A mostly hydrophobic protein surface asks a binder to cover it closely without crowding it or burying an unpaired polar group. This site on steroid Delta-isomerase posed that problem, with nonpolar side chains spread over helices, strands and loops, and polar residues among them. The structures and outcomes here were computed rather than measured, each effect coming from a comparison of how a structure predictor rated the interfaces.

Target sequence: MGNARLALEASRLSGQYVEQGNKAAWLDLFADDACVQDPVGVSPLDPEGCGHTGKSAIANFWDTVIAAGDIDFTIVSSHPAGDECANVVKMVNTLAGGITMQLDMVVVYRANDLGKIVSLKAYWDFEAVQQQLS

Starting nanobody, numbered sequentially rather than by an antibody scheme: QVQLVESGGGLVQAGDSLRLSCAASGRTLFITEMGWFRQAPGKERERVASIKLYTGRTDYADSVKGRFTISRDNAKRTLYLQMNTLKPEDTAVYYCAALHVDDRRYWGQGTQVTVSS

In silico complex, binder last:
């Protein structure tokens, strides 16, 4: 039951593949029915607040959000417990024209017995980020 | 900050098909919706079809339902409009549009579609 170490490893790989722009390797980290909430809750990126469920929706999130800029993804600390790992993350995203966007967030990953991510929850404030870009 | 470039317009006969393409580039983060609009001479610009980027949900004007299909290629940042069973009434300049989360709208320069009887 203690999949915390699997979640920790998956979380580290997730950050690496995001920085590398490696979509295929990143998608392979997820279970077929995984759910990504990024940000958690109702937002313009997730109007119903239900998350991006399944590989097709998660791939779309990569293409529309992750791939839209050049991401520097720094794990400040990792807190594995149960079948999860909560990471404190500092993210800097460089967009076209050299405009930068910064997020300080918590990302919680839950892994199954095969070490695949079944849930990813990123805790950040959409309005705060939007204000940076306005 | 977002550039939209349409292609695929032309002159066709009633009943023919055309496929329009719209390539998006630049700062595309937080574009929430894309779509196709058209404007016939002397008429107001009207929405033809739209797609919500983060959910994939589509919507169509009644006049084109069942004949037109909007789609996108996630990796190429390209929006498509497949137009089947074209009618003279579909003659217009077709514009690609993108809506940003801050309510800014971006427009392409348009591509002419002409359907002869």
């Amino acid at each position: 039951m203690g999949n915390a170490r699997l979640a920790l490893e998956a979380s580290r790989l997730s950050g690496q593949y995001v920085e590398q722009g490696n979509k295929a390797a990143w998608l392979d980290l997820f279970a077929d029915d995984a759910c990504v909430q990024d940000p958690v809750g109702v937002s313009p990126l997730d109007p119903e607040g239900c998350g991006h469920t399944g590989k097709s929706a998660i791939a779309n999130f990569w293409d529309t959000v992750i791939a839209a800029g050049d991401i520097d993804f720094t794990i400040v600390s990792s807190h594995p417990a149960g079948d999860e790992c909560a990471n404190v993350v500092k993210m800097v995203n460089t967009l076209a024209g050299g405009i930068t966007m910064q997020l300080d967030m918590v990302v919680v990953y839950r892994a199954n017995d095969l070490g695949k991510i079944v849930s990813l929850k990123a805790y950040w404030d959409f309005e705060a980020v939007q204000q940076q870009l306005s | 900050q977002v550039q939209l470039v349409e292609s695929g317009g032309g002159l066709v006969q009633a009943g023919d098909s055309l496929r329009l393409s719209c390539a998006a580039s630049g700062r595309t983060l937080f574009i929430t919706e894309m779509g196709w609009f058209r404007q016939a001479p002397g008429k107001e610009r009207e929405r033809v079809a739209s797609i919500k980027l983060y959910t994939g949900r589509t919507d169509y004007a009644d006049s084109v339902k069942g004949r037109f299909t909007i789609s996108r290629d996630n990796a190429k940042r390209t929006l498509y409009l497949q137009m089947n069973t074209l009618k003279p009434e579909d003659t217009a300049v077709y514009y690609c549009a993108a809506l940003h989360v801050d309510d800014r709208r971006y427009w392409g320069q348009g591509t002419q579609v002409t359907v002869s009887s």

The first variant changed L to V at position 29, T to V at position 32 and Y to A at position 54. In CDR1, L29 had rested on target V65, A68, L95 and M101, and T32 had grazed P44. In CDR2, Y54 had covered target L45, T64 and V65. Predicted affinity fell sharply, and no reliable pose emerged. Shortening two contact residues probably left hydrophobic surface uncovered.

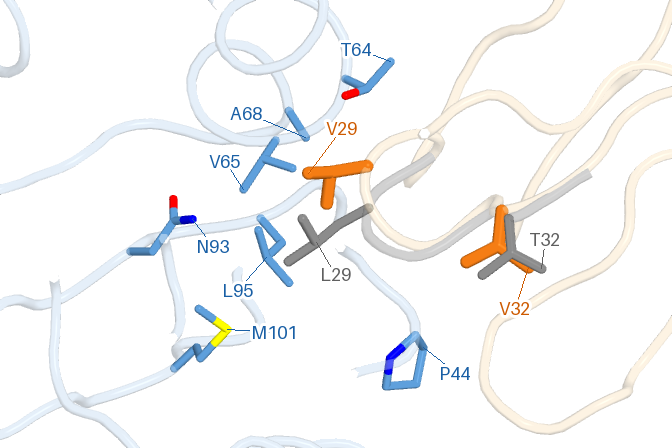
L to V at position 29 and T to V at position 32 on the earlier pose near target P44, V65 and L95, with old side chains gray, new ones orange and target residues blue. Dashes in these pictures mark polar contacts in a single prediction; a bond that most other predictions lack is treated as absent in the text.

The next variant made L to I at position 29, L to P at position 53 and Y to R at position 54. L29 and Y54 had held their nonpolar patches, while L53 had a backbone hydrogen bond to target N60. It ranked far lower and could not be placed with confidence. Proline may have distorted CDR2, or arginine brought charge onto a greasy surface.

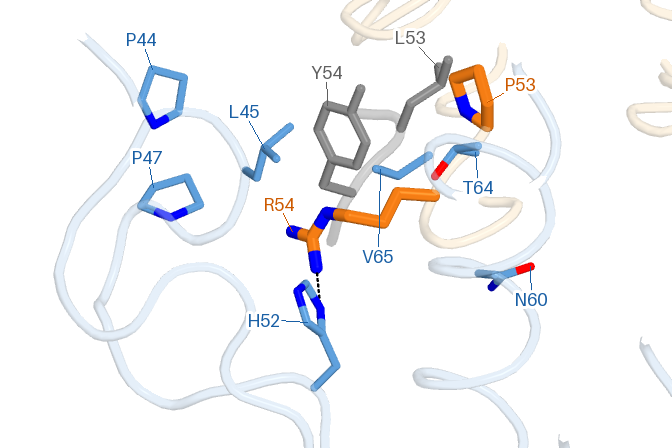
Y to R at position 54 and L to P at position 53, near target L45, N60 and T64.

F to Y at position 30 came with V to Y at position 101 and D to E at position 102. F30 had contacted target L45, M101, F126, V129 and L133. In CDR3, V101 had met target P44, F126 and Q130, and D102 had brushed Q130. The model judged binding much less likely and left the pose uncertain. Either tyrosine may have been too large or polar.

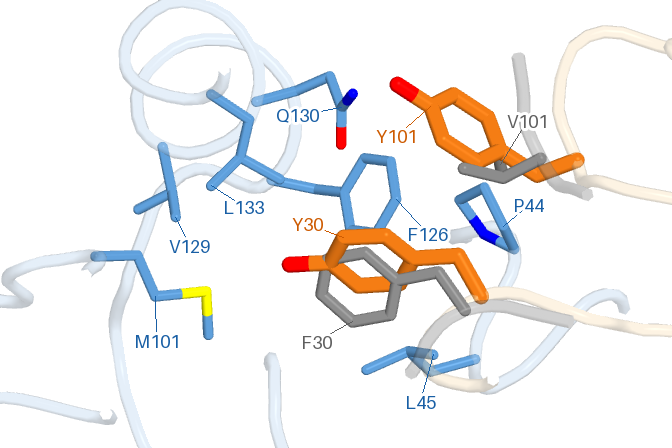
F to Y at position 30 and V to Y at position 101, near target F126, V129 and Q130.

Another variant combined L to R at position 29, Y to W at position 54 and D to E at position 102, replacing both residues on target V65 and a slight contact with Q130. It came out far behind in the prediction, with no dependable pose. Buried charge and the bulkier ring were both plausible causes.

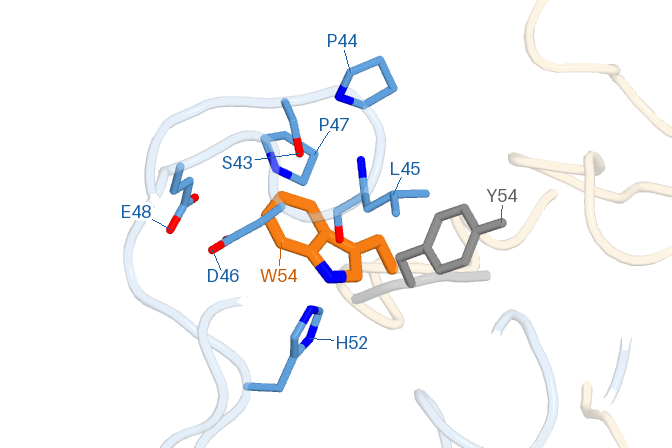
Y to W at position 54, laid onto the earlier pose near target P44, L45 and P47.

L to Y at position 29 was then tested alone, where leucine had bridged target V65, A68, L95 and M101. This was expected to reduce affinity greatly. The model found no convincing arrangement, suggesting that the patch could not accommodate a large ring with a polar tip.

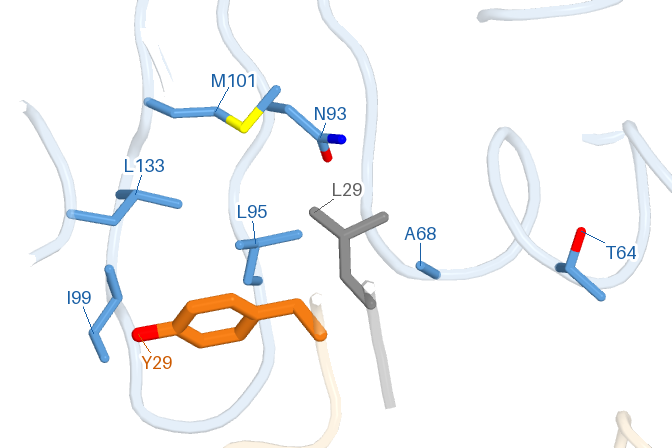
L to Y at position 29, near target A68, L95 and M101.

Y to L at position 54 replaced the ring lying on target L45, T64 and V65. Predicted affinity rose, and this became the baseline. L54 kept target L45 and T64, traded V65 for F61 and made a backbone hydrogen bond to N60. That fit apparently outweighed the loss of three links to the target: L53 to N60, T55 to P47 and V101 to Q130.

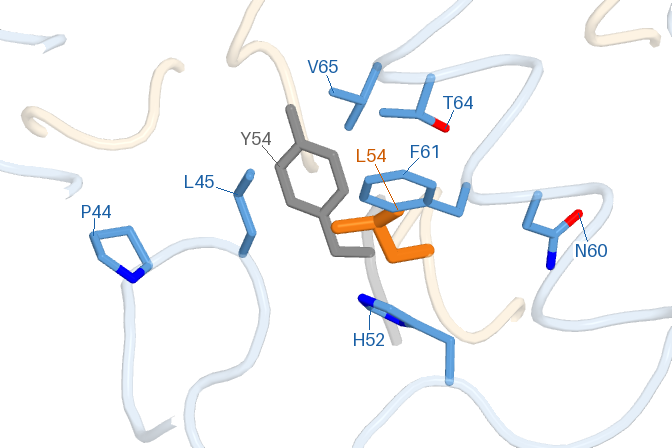
Y to L at position 54, near target L45, N60, F61 and T64.

On that baseline came G to A at position 26, F to L at position 30 and R to G at position 57. G26 had skimmed target A96, F30 had covered L45, F126, V129 and L133, and R57 had no regular partner. The variant ranked much lower, its pose unresolved. Leucine perhaps could not span the ring's patch, though the glycine changes could also have altered the loops.

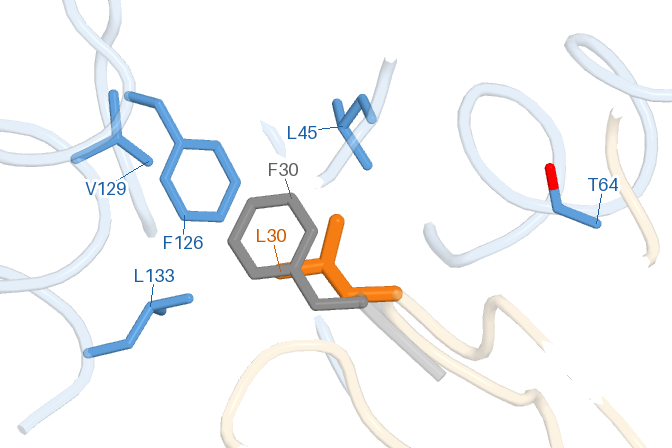
F to L at position 30, near target L45, F126, V129 and L133.

F to L at position 30 was next combined with R to F at position 27 and T to E at position 32. Besides the F30 contacts, R27 had lain along target L95, A96 and I99, and T32 had just reached L45. Predicted affinity dropped steeply, with no trustworthy pose. The shared leucine was a suspect, but so was an acid near target L45.

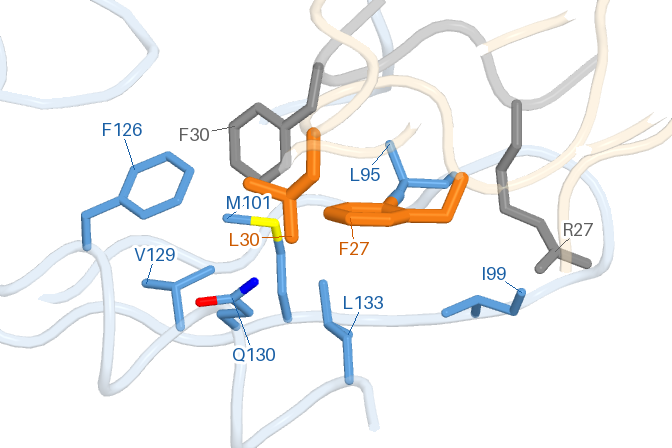
F to L at position 30 and R to F at position 27, near target L95, I99 and F126.

The following variant carried L to N at position 53, L to Y at position 54 and R to K at position 57. L53 had touched target T64, L54 had engaged L45, N60, F61 and T64, and R57 had been free of steady contacts. The ranking hardly moved, so the baseline stayed. N53 made a backbone hydrogen bond to target N60, Y54 returned to V65, and K57 formed a salt bridge with E48. Binder T55 regained target P47, and binder N74 bonded to N60. These gains may only have offset giving up L54.

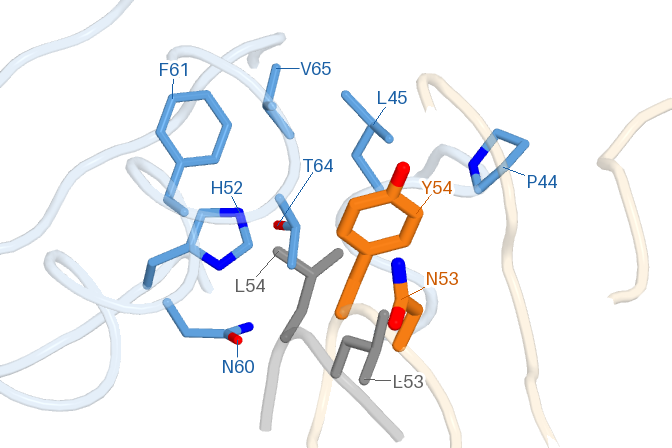
L to Y at position 54 and L to N at position 53, near target L45, N60 and V65.

T to N at position 28, L to S at position 54 and D to E at position 102 followed. T28 and D102 had only brushed target A68 and Q130, respectively, whereas L54 had sat against L45, F61 and T64. By the model, binding was far less likely, and no firm pose appeared. Serine was probably too small and polar to stand in for leucine.

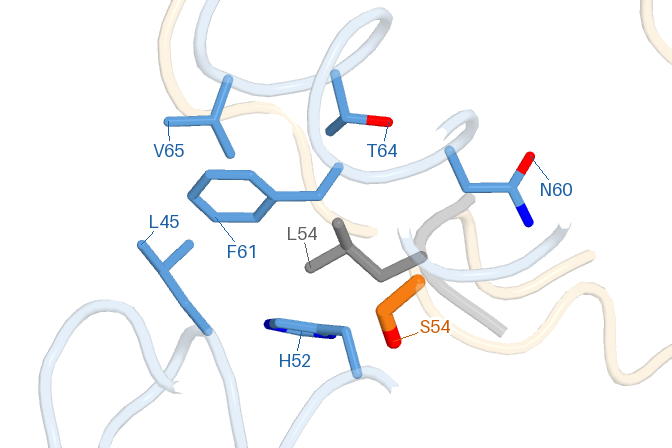
L to S at position 54, laid onto the earlier pose near target L45, F61 and T64.

Three tyrosines entered together: K to Y at position 52, L to Y at position 54 and R to Y at position 105. Of the old residues, only L54 had steadily touched the target, around L45, N60, F61 and T64. The variant came out ahead in the prediction and became the baseline. Y52 hydrogen bonded to the backbone of target P44 and leaned on P47, Y54 exchanged F61 for V65, and Y105 found no partner. The target contacts lost earlier by L53, T55 and V101 returned. Aromatic rings pair well with proline, making Y52 a plausible contributor, although it was not tested alone.

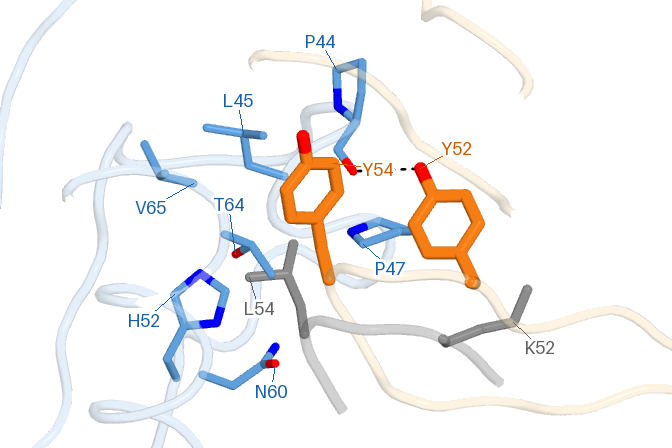
L to Y at position 54 and K to Y at position 52, near target P44, L45 and P47.

Y to F at position 54 removed just the hydroxyl from a residue that contacted target L45, T64 and V65 and had a backbone hydrogen bond to N60. Predicted affinity fell a long way, and the pose became uncertain. The contacts did not explain this, since leucine had served here without a hydroxyl.

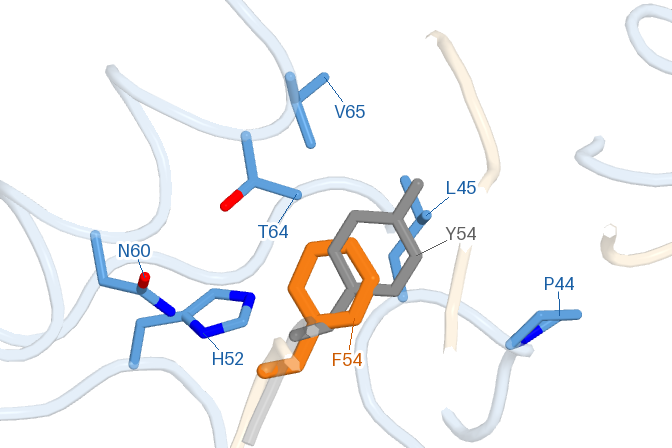
Y to F at position 54, near target L45, H52, N60 and T64.

G to N at position 26 added a side chain where the binder had grazed target A96. This ranked lower. N26 still scarcely met A96, while binder R27 lost target L95 and F30 lost L45, despite new links from F30 to Q130 and R72 to N60. Glycine may have allowed a backbone shape that seated CDR1 more snugly.

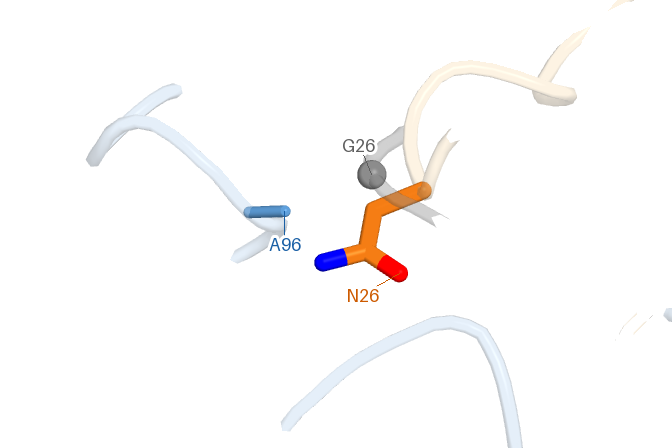
G to N at position 26, beside target A96.

Next came F to M at position 30, L to Y at position 53 and V to Y at position 101. F30 and V101 had shared the patch around target F126, and L53 had bonded to N60. The set was expected to reduce affinity. M30 reached target F126, Q130 and L133 but missed L45 and V129, Y53 lay on T64, and Y101 kept only Q130. Binder L29 also lost target V65 and M101. Thinner hydrophobic coverage probably outweighed new framework contacts with target N60 and T64.

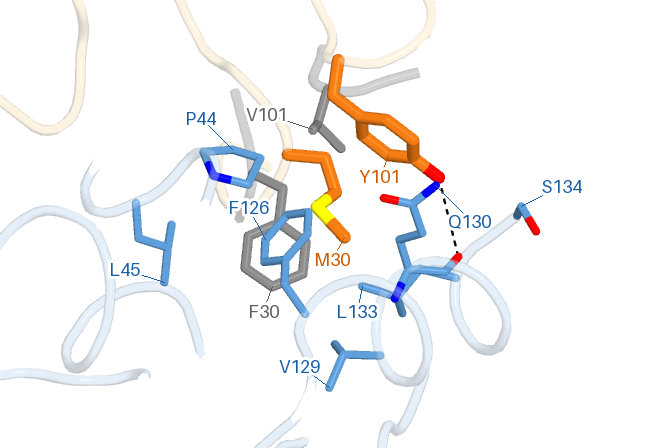
F to M at position 30 and V to Y at position 101, near target F126, Q130 and L133.

R to D at position 27 replaced the long side chain lying across target L95 and I99. The variant finished far behind in the prediction. D27 hardly reached L95 and A96, binder F30 lost target L45 and V129, and V101 lost Q130. Arginine's carbon chain likely supplied packing that a short acid could not, though the charge reversal may also have mattered.

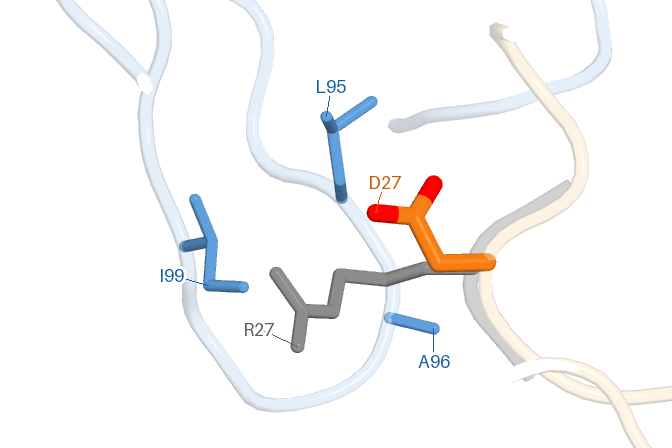
R to D at position 27, near target L95, A96 and I99.

L to N at position 53 and R to K at position 57 were tried with Y to R at position 105. L53 had a backbone hydrogen bond to target N60, and the other two had no lasting contacts. Predicted affinity rose, making this the baseline. N53 kept the bond, K57 and R105 had no steady partners, and binder R72 gained a hydrogen bond to N60. A subtle settling of CDR2 was possible, but the contacts did not single out a mutation.

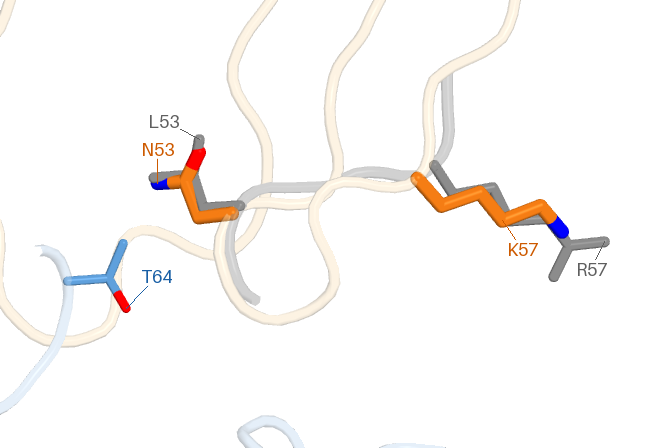
L to N at position 53 and R to K at position 57, with target T64.

A further variant made N to S at position 53, Y to E at position 54 and T to L at position 55. This stretch had bonded to target N60 and covered L45, P47, T64 and V65. It ranked far lower and gave no credible pose. A carboxylate facing nonpolar surface was a likely cause, though the neighboring mutations could have contributed.

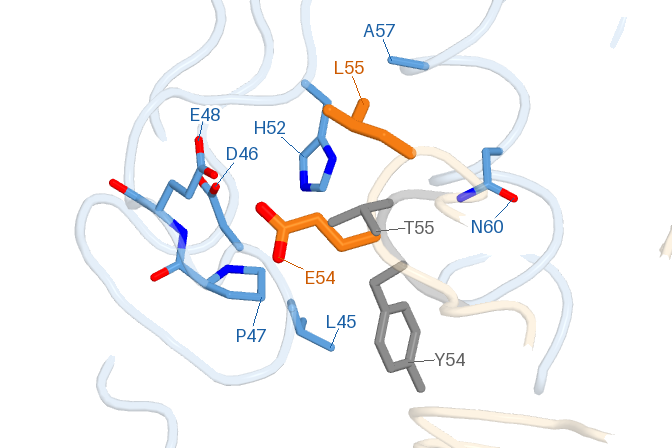
Y to E at position 54 and T to L at position 55, laid onto the earlier pose near target L45, P47 and N60.

The best design overall differed from the start by K to Y at position 52, L to N at position 53 and R to K at position 57. It ranked far higher than the starting nanobody, and its interface was predicted with confidence.

Final sequence: QVQLVESGGGLVQAGDSLRLSCAASGRTLFITEMGWFRQAPGKERERVASIYNYTGKTDYADSVKGRFTISRDNAKRTLYLQMNTLKPEDTAVYYCAALHVDDRRYWGQGTQVTVSS

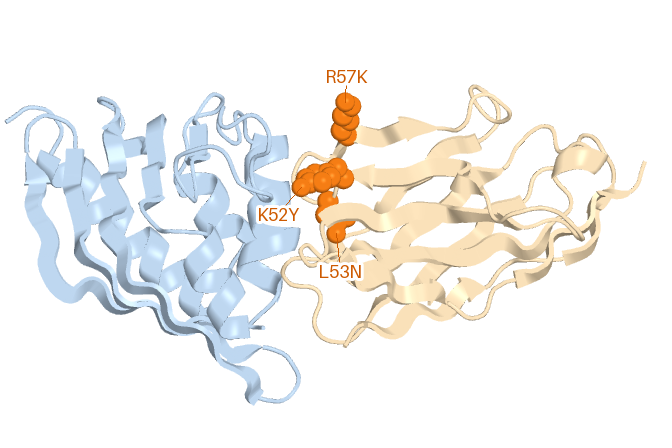
The final complex, with the target pale blue, the binder pale orange and side chains that differ from the start as orange spheres.

The predictions favored a binder with closely fitted hydrophobic contacts: leucine at 29 against target V65, A68, L95 and M101, phenylalanine at 30 against L45, F126, V129 and L133, and a compact valine at 101 near F126. They also favored glycine at 26 and a long arginine at 27 across target L95 and I99. In CDR2, the preferred combination placed tyrosine at 52 by target P44 and P47, asparagine at 53 and threonine at 55, with backbone and framework hydrogen bonds converging on target N60. Position 54 accepted tyrosine or leucine, the latter ranking higher in the only direct comparison, but not phenylalanine. The clearest other things to avoid were tyrosine at 29, aspartate at 27 and asparagine at 26. Small or charged residues at 54 and replacements of F30 or V101 were also disfavored, though only tested alongside other mutations.